# Residue replacements in a nanobody designed against an Ornithobacterium rhinotracheale transcriptional regulator

The target was a transcriptional regulator from Ornithobacterium rhinotracheale.

Target sequence (possibly a single domain): MKTITKQKSKFKVGERVLISPEVTHKENWIEGVVIDVEDNPFVGFVISAETKDENIYFEKEYLFKKINE

Starting nanobody, numbered sequentially along the chain: QVQLVESGGGLVRPGGSLRLSCAASGSISDLLLVGWYRQAPGKQRELVARIFRAGYLRYADSVKGRFTISRDNAKNAVYLQMNSLKPEDTAVYYCNAIRRGDTLDEYWGQGTQVTVSS

This is the structural model for those sequences.
């Protein structure tokens, strides 16, 4: 039996995450909430996150990290 | 290029209801988010509600429990159901959308007036 199983991102919509300074151009990692997870066929997972000041940042999955694992 | 046209504004008494509609040119399923902002005279424009492509919702604290944002991808429209309206809700309401491509492209409608008054 064959099944087609989509890979899953390590992040979920609604999750608090840290956003890399490489994305935000700020001094430190800053907190946001994941608002979108896209499985892009060319670059893999693209995470979009919103910060408290309503800015939205999106980039490849490796530029985000878990707050408390 | 996305064009947004609001409708459904008007005059209503306190405690009343209105439903705002935002029609988009092009598919709203491709937009990262669609939402509503409002601006009262002499005040800064503020977020009212957003609906994200993945279904995540965000509301301003002042409207939680009274306003509901929804979308209909087949009709290419986003709605704001406003219940238990107060004079403080008086403002011009703007539809807003963000499309994510290589960058974030932001779009605004021209606005619709909502007036809550005796």
């Amino acid at each position: 039996m064959k099944t087609i199983t989509k890979q899953k991102s390590k992040f979920k919509v609604g999750e608090r995450v840290l956003i890399s300074p490489e994305v935000t151009h700020k001094e430190n990692w800053i907190e946001g909430v994941v608002i979108d997870v896209e499985d892009n066929p060319f670059v893999g997972f693209v995470i979009s996150a919103e910060t408290k000041d309503e800015n939205i940042y999106f980039e490849k999955e490796y530029l985000f990290k878990k707050i408390n694992e | 290029q996305v064009q947004l046209v609001e409708s459904g504004g008007g005059l209503v008494r306190p405690g009343g209801s209105l439903r705002l509609s935002c029609a988009a040119s092009g598919s709203i399923s491709d937009l990262l988010l669609v939402g509503w902002y409002r601006q009262a005279p002499g005040k800064q424009r503020e977020l009212v509600a957003r609906i994200f492509r993945a279904g995540y919702l965000r509301y301003a604290d002042s409207v939680k429990g009274r306003f509901t944002i929804s979308r209909d991808n087949a009709k290419n429209a986003v709605y704001l159901q406003m219940n238990s309206l107060k004079p403080e809700d008086t403002a011009v309401y703007y539809c807003n959308a963000i499309r994510r491509g290589d960058t974030l492209d932001e779009y605004w409608g021209q606005g619709t007036q909502v007036t809550v008054s005796s």

All complexes were modelled, and all binding outcomes were predicted from them rather than measured.

## 1. L104S

The replacement L104S in CDR3 made predicted binding far weaker than that of the starting design. Binder L104 had rested against target I56 and F58, whereas the serine variant could not be placed reliably on the target. A small polar side chain probably covered this hydrophobic patch poorly. The starting design remained the current lead.

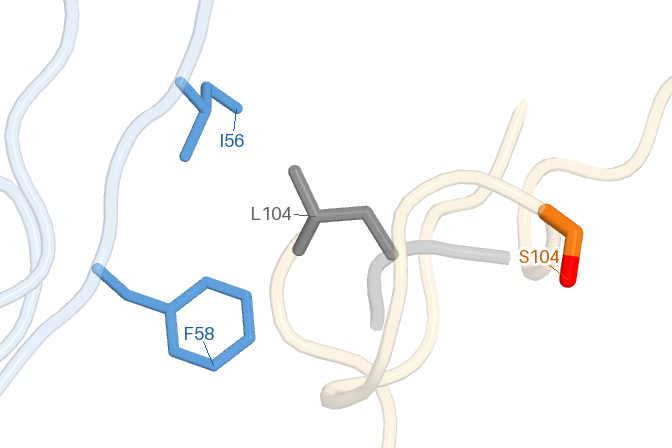
L104S overlaid on the earlier pose near target I56 and F58, with the old side chain gray, the new one orange and target residues blue. Here and below, any dashes link polar atoms that lie close in one sampled model; the text follows the consensus of the predictions, so the two can differ.

## 2. R58Q

R58Q in CDR2 was predicted to be tolerated, leaving binding about the same. The arginine had lain against target E50 and formed a salt bridge with it. Glutamine only grazed that residue, and binder Y56 lost its contact with target I35. The salt bridge therefore seemed dispensable in this background, but the replacement was not carried forward.

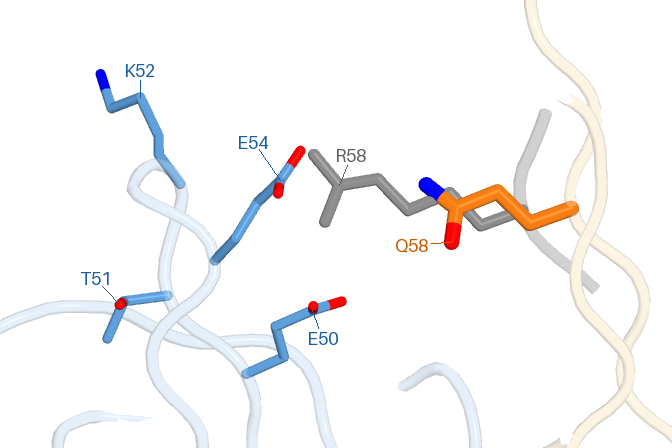
R58Q beside target E50, T51, K52 and E54.

## 3. R53Q and R100K

The design combining R53Q in CDR2 with R100K in CDR3 was a poorer predicted binder and was set aside. Binder R53 had formed a salt bridge with target D36, while R100 had paired with target D36 and E38, hydrogen-bonded to S48 and leaned on F58. The variant's binding mode was uncertain. Losing the charge at 53, the guanidinium group at 100, or both could have been responsible.

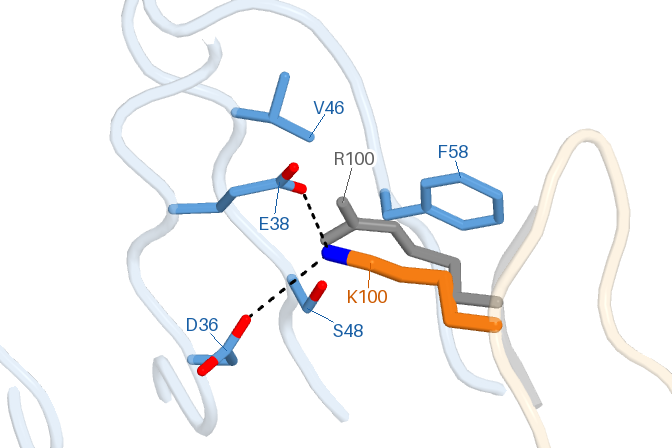
R100K among target D36, E38, V46, S48 and F58.

## 4. Y56R and R99Q

Together, Y56R in CDR2 and R99Q in CDR3 were predicted to boost binding, and this design became the current lead. Binder Y56 had contacted target V13, V33 and I35, whereas R56 lay along V13, G14 and V33, presumably using its long aliphatic stem. Position 99 made no persistent target contact before or after.

Elsewhere, binder L33 gained contact with target I56, binder F52 reached target E50, and binder R50 formed a hydrogen bond to the backbone of target E54. The interface may have settled more closely, although neither replacement could be credited alone.

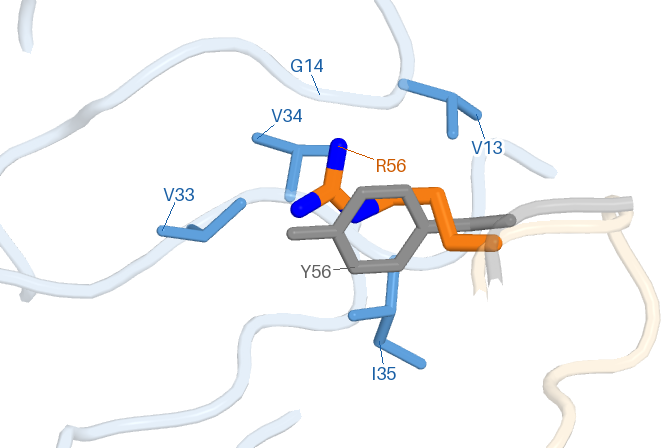
Y56R next to target V13, G14, V33, V34 and I35.

## 5. V34M

With V34M in CDR1, the nanobody was predicted to bind far more weakly than the current lead, which was retained. Binder V34 had no lasting contact with the target, and the variant gave no dependable complex, so contacts did not explain the result. The longer side chain may have disturbed the nanobody's own packing.

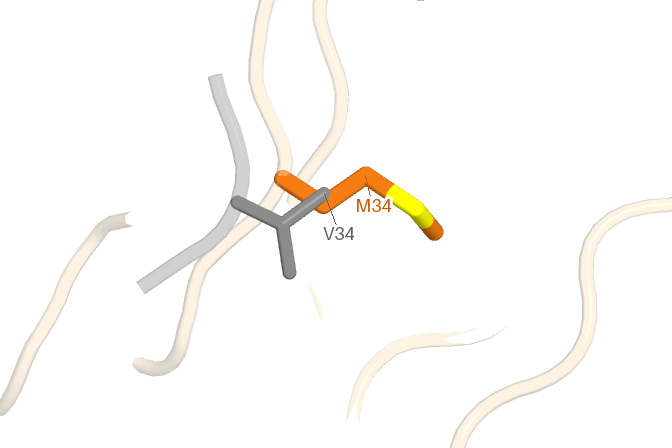
Binder V34M, with no target residue close enough to be drawn.

## 6. L104F

L104F in CDR3 was predicted to be highly damaging and was not kept. Leucine had fitted against target I56 and F58, but no convincing arrangement emerged with phenylalanine. Taken with L104S, this suggested that hydrophobicity alone was insufficient and that the patch suited the size and branched shape of leucine.

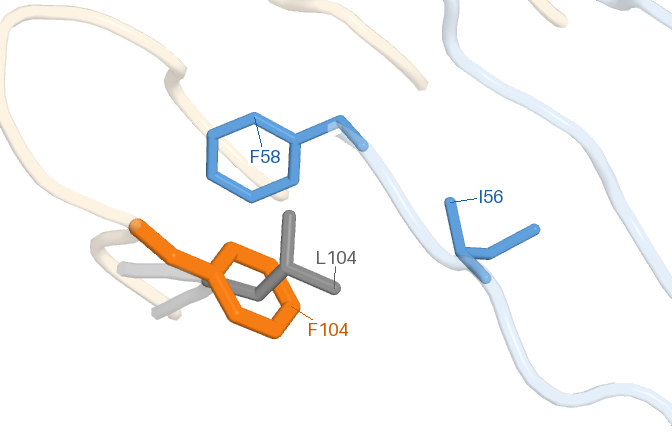
L104F facing target I56 and F58.

## 7. Q99G and L104G

Predicted binding was much weaker after the CDR3 replacements Q99G and L104G, and the current lead stood. Binder Q99 had made no stable target contact, whereas glycine at 104 removed the side chain covering target I56 and F58. The variant's position was unresolved. Lost packing would fit the earlier results at 104, though the glycines may also have loosened the loop.

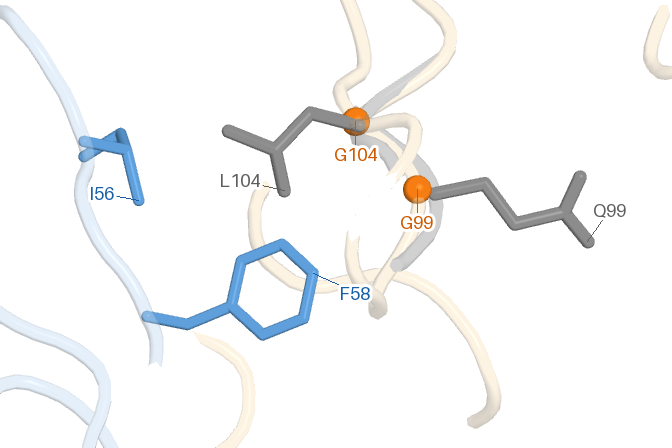
L104G and Q99G superimposed on the earlier pose, with target I56 and F58.

## 8. F52R and R100V

F52R in CDR2 and R100V in CDR3 produced a far poorer predicted binder, which was discarded. Binder F52 had packed against target I35 and E50, and binder R100 had engaged target D36, E38, S48 and F58. New contacts could not be assigned with confidence. Valine cannot form salt bridges, and arginine at 52 put a charge where an aromatic ring had been, so either change may have contributed.

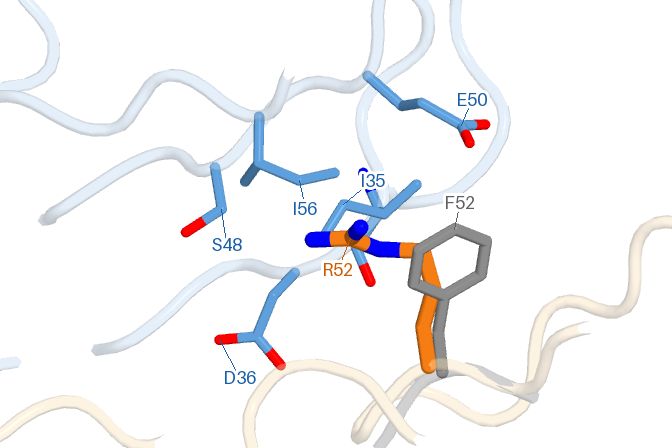
F52R laid onto the earlier pose near target I35, D36, S48, E50 and I56.

## 9. R100D

On its own, R100D in CDR3 was predicted to diminish binding sharply, leaving the current lead unchanged. The arginine's salt bridges to target D36 and E38 were no longer possible, and no well-defined complex was obtained. Aspartate would probably be repelled by these carboxylates, and it offers little surface for packing against target F58.

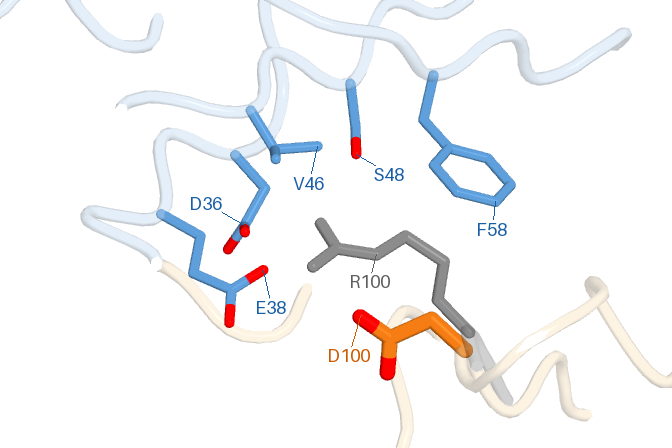
R100D overlaid on the earlier pose among target D36, E38, V46, S48 and F58.

## 10. L32Y and A54F

The design carrying L32Y in CDR1 and A54F in CDR2 was predicted to bind much more weakly and was dropped. Binder L32 had sat against target I35 and D36, and binder A54 against target V13. The variant had no trustworthy orientation. An aromatic ring may have crowded either site, but the effects were not separable.

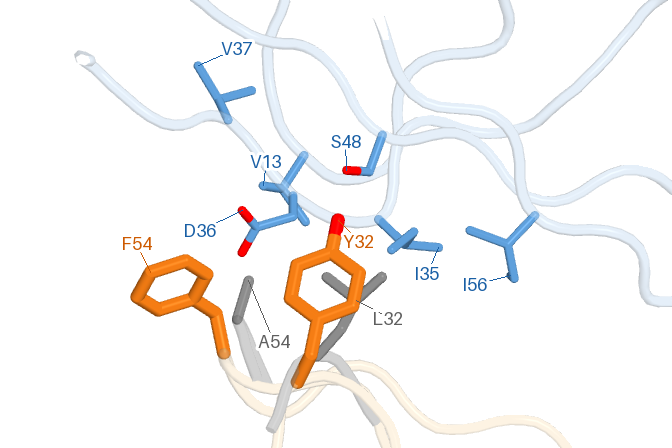
L32Y and A54F on the earlier pose, with target V13, I35, D36, V37, S48 and I56.

## 11. R100Y

R100Y in CDR3 made predicted binding far weaker and was not adopted. Tyrosine could in principle pack against target F58 and hydrogen-bond to S48, as arginine had, yet the variant found no reliable fit. Along with R100D, this pointed to a need for positive charge near target D36 and E38.

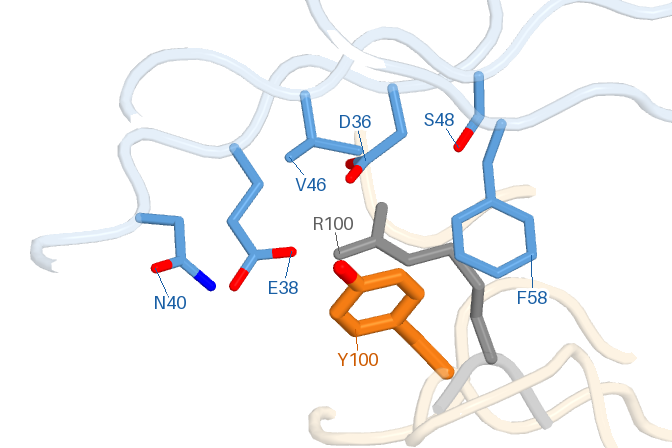
R100Y surrounded by target D36, E38, N40, V46, S48 and F58.

## 12. L32M

The CDR1 replacement L32M was predicted to be severely damaging, so leucine was retained. Its packing against target I35 and D36 gave way to a poorly defined complex. Because methionine is similarly hydrophobic but unbranched and more flexible, side-chain shape probably mattered here.

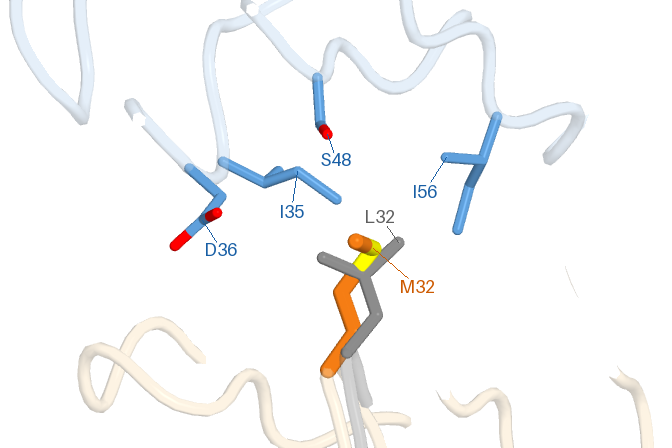
L32M near target I35, D36, S48 and I56.

## 13. R53D

Introducing R53D into CDR2 gave a much poorer predicted binder than the current lead, which was kept. The replacement removed the salt bridge to target D36, and the nanobody's placement became uncertain. Setting one carboxylate opposite another likely turned an attraction into a repulsion.

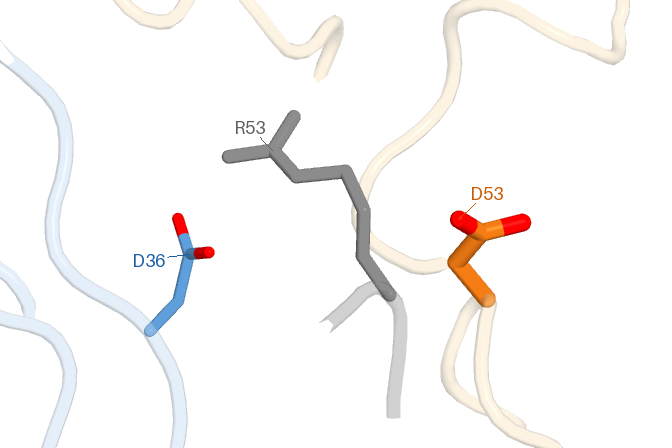
R53D opposite target D36.

## 14. F52E and G101F

F52E in CDR2 with G101F in CDR3 was predicted to diminish binding greatly, and neither was carried forward. Binder F52 had contacted target I35 and E50, while binder G101 had only brushed target F58. No credible binding mode remained. Glutamate may have been repelled by target E50, and phenylalanine may not have fitted in place of glycine.

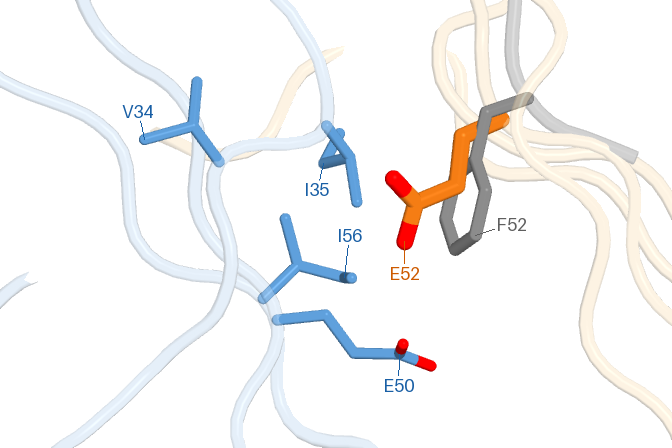
F52E superimposed on the earlier pose beside target V34, I35, E50 and I56.

## 15. L32M and F52L

Pairing L32M in CDR1 with F52L in CDR2 left predicted binding far weaker, and the current lead was unchanged. Both original side chains had touched target I35, with L32 also meeting target D36 and F52 meeting target E50. The variant could not be positioned with confidence. Since L32M alone had caused a large predicted loss, this design revealed little about leucine at 52.

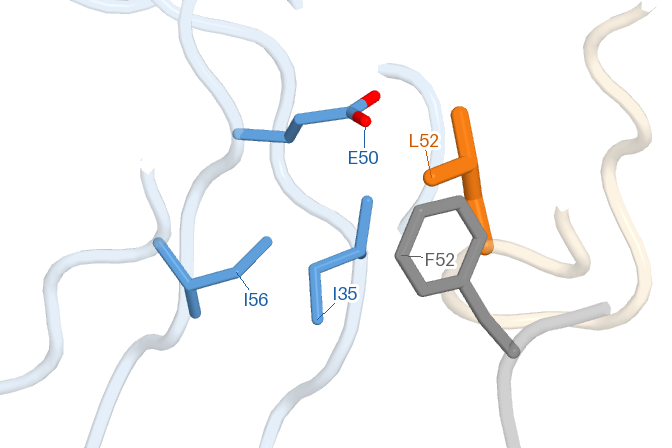
F52L laid onto the earlier pose near target I35, E50 and I56.

## 16. L33M

With L33M in CDR1, the nanobody was predicted to bind more tightly, and it became the current lead. Binder L33 had contacted target I56, whereas M33 made no persistent target contact. Instead, binder F52 now packed against target I56, while target E54 gained a hydrogen bond from framework Y37 and packing from binder R50. The benefit therefore appeared indirect, perhaps because methionine let neighbouring side chains settle against the target.

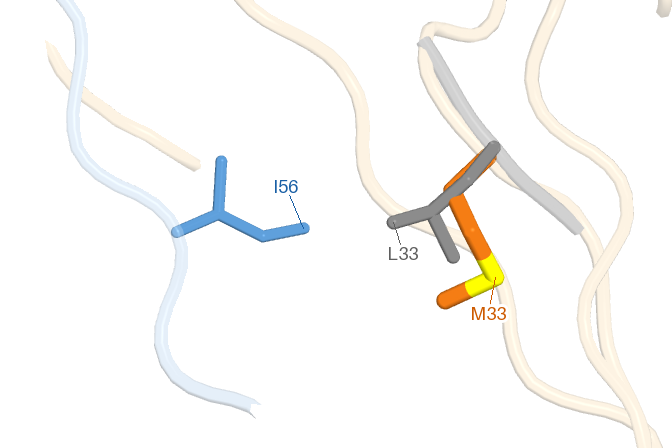
L33M shown with target I56.

## 17. R50E and G101I

The combination of R50E in CDR2 and G101I in CDR3 was predicted to be strongly damaging and was set aside. Binder R50 had formed a salt bridge with target E50, besides resting on target E54 and hydrogen-bonding to its backbone. Binder G101 had made only glancing contact with target F58. The new interface was unresolved. Charge reversal beside acidic residues was a plausible cause, as was added bulk at 101.

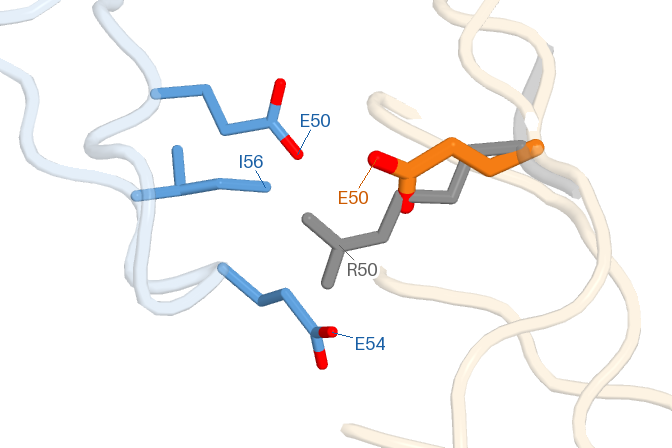
Binder R50E overlaid on the earlier pose, with target E50, E54 and I56.

## 18. A54Y and R58A

The CDR2 replacements A54Y and R58A yielded a far poorer predicted binder and were not kept. Binder A54 had touched target V13, while binder R58 had packed and paired with target E50 and hydrogen-bonded to the backbone of T51 and K52. No dependable complex emerged. The earlier tolerance of R58Q hinted that bulk at 54 was responsible, but alanine is shorter than glutamine and the background had changed, so the cause remained open.

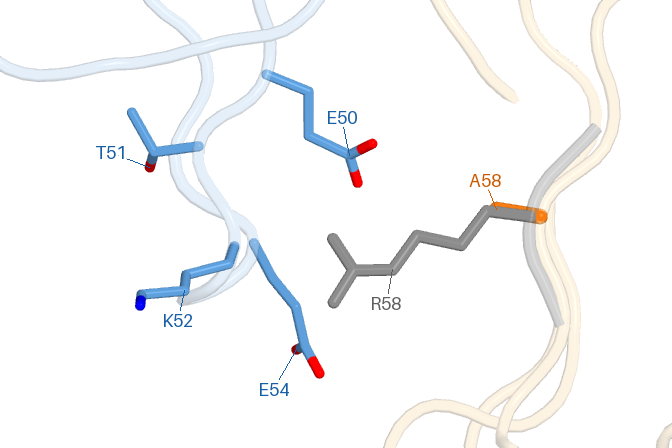
R58A on the earlier pose beside target E50, T51, K52 and E54.

## Final design and the target's preferences

The best design overall was design 16, which carried L33M, Y56R and R99Q. Its predicted binding was far stronger than that of the starting nanobody, and its interface was modelled with moderate confidence.

Final sequence: QVQLVESGGGLVRPGGSLRLSCAASGSISDLLMVGWYRQAPGKQRELVARIFRAGRLRYADSVKGRFTISRDNAKNAVYLQMNSLKPEDTAVYYCNAIQRGDTLDEYWGQGTQVTVSS

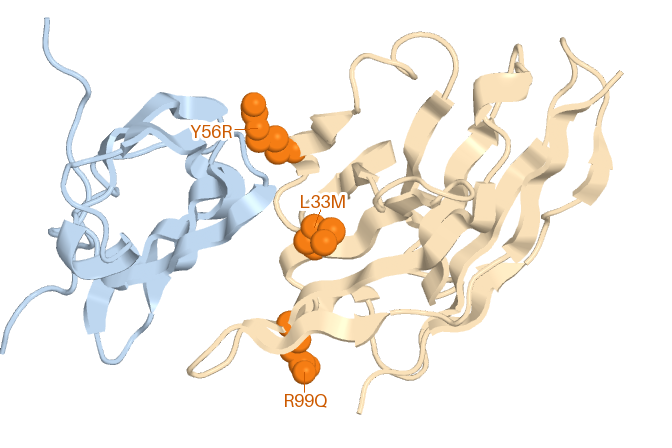
The final complex, with the target pale blue, the binder pale orange and the side chains changed by L33M, Y56R and R99Q as orange spheres.

The predictions favored a binder that met the target's acidic residues with arginines. Binder R100 paired with target D36 and E38, and binder R53 with target D36, and single replacements supported the importance of both. Binder R50 and R58 paired with target E50, although glutamine was tolerated at 58 in the starting background. Target E54 was engaged by binder R50 and by framework Y37 and L47.

At the hydrophobic strand residues, the predictions favored closely fitting nonpolar side chains: leucine at binder position 32 against target I35, and leucine at 104 against target I56 and F58. Binder F52 spanned target I35, E50 and I56, though it was never replaced alone. Methionine was preferred to leucine at binder position 33, apparently indirectly, and R56, lying against target G14, V33 and I35, was favored together with Q99.

The predictions argued against acidic residues at binder positions 53 and 100, loss of the positive charge at 100, methionine at 34, and even the conservative hydrophobic replacements tried at 32 and 104. On the less certain evidence of paired replacements, they also favored keeping R50 and F52 and leaving positions 54 and 101 small.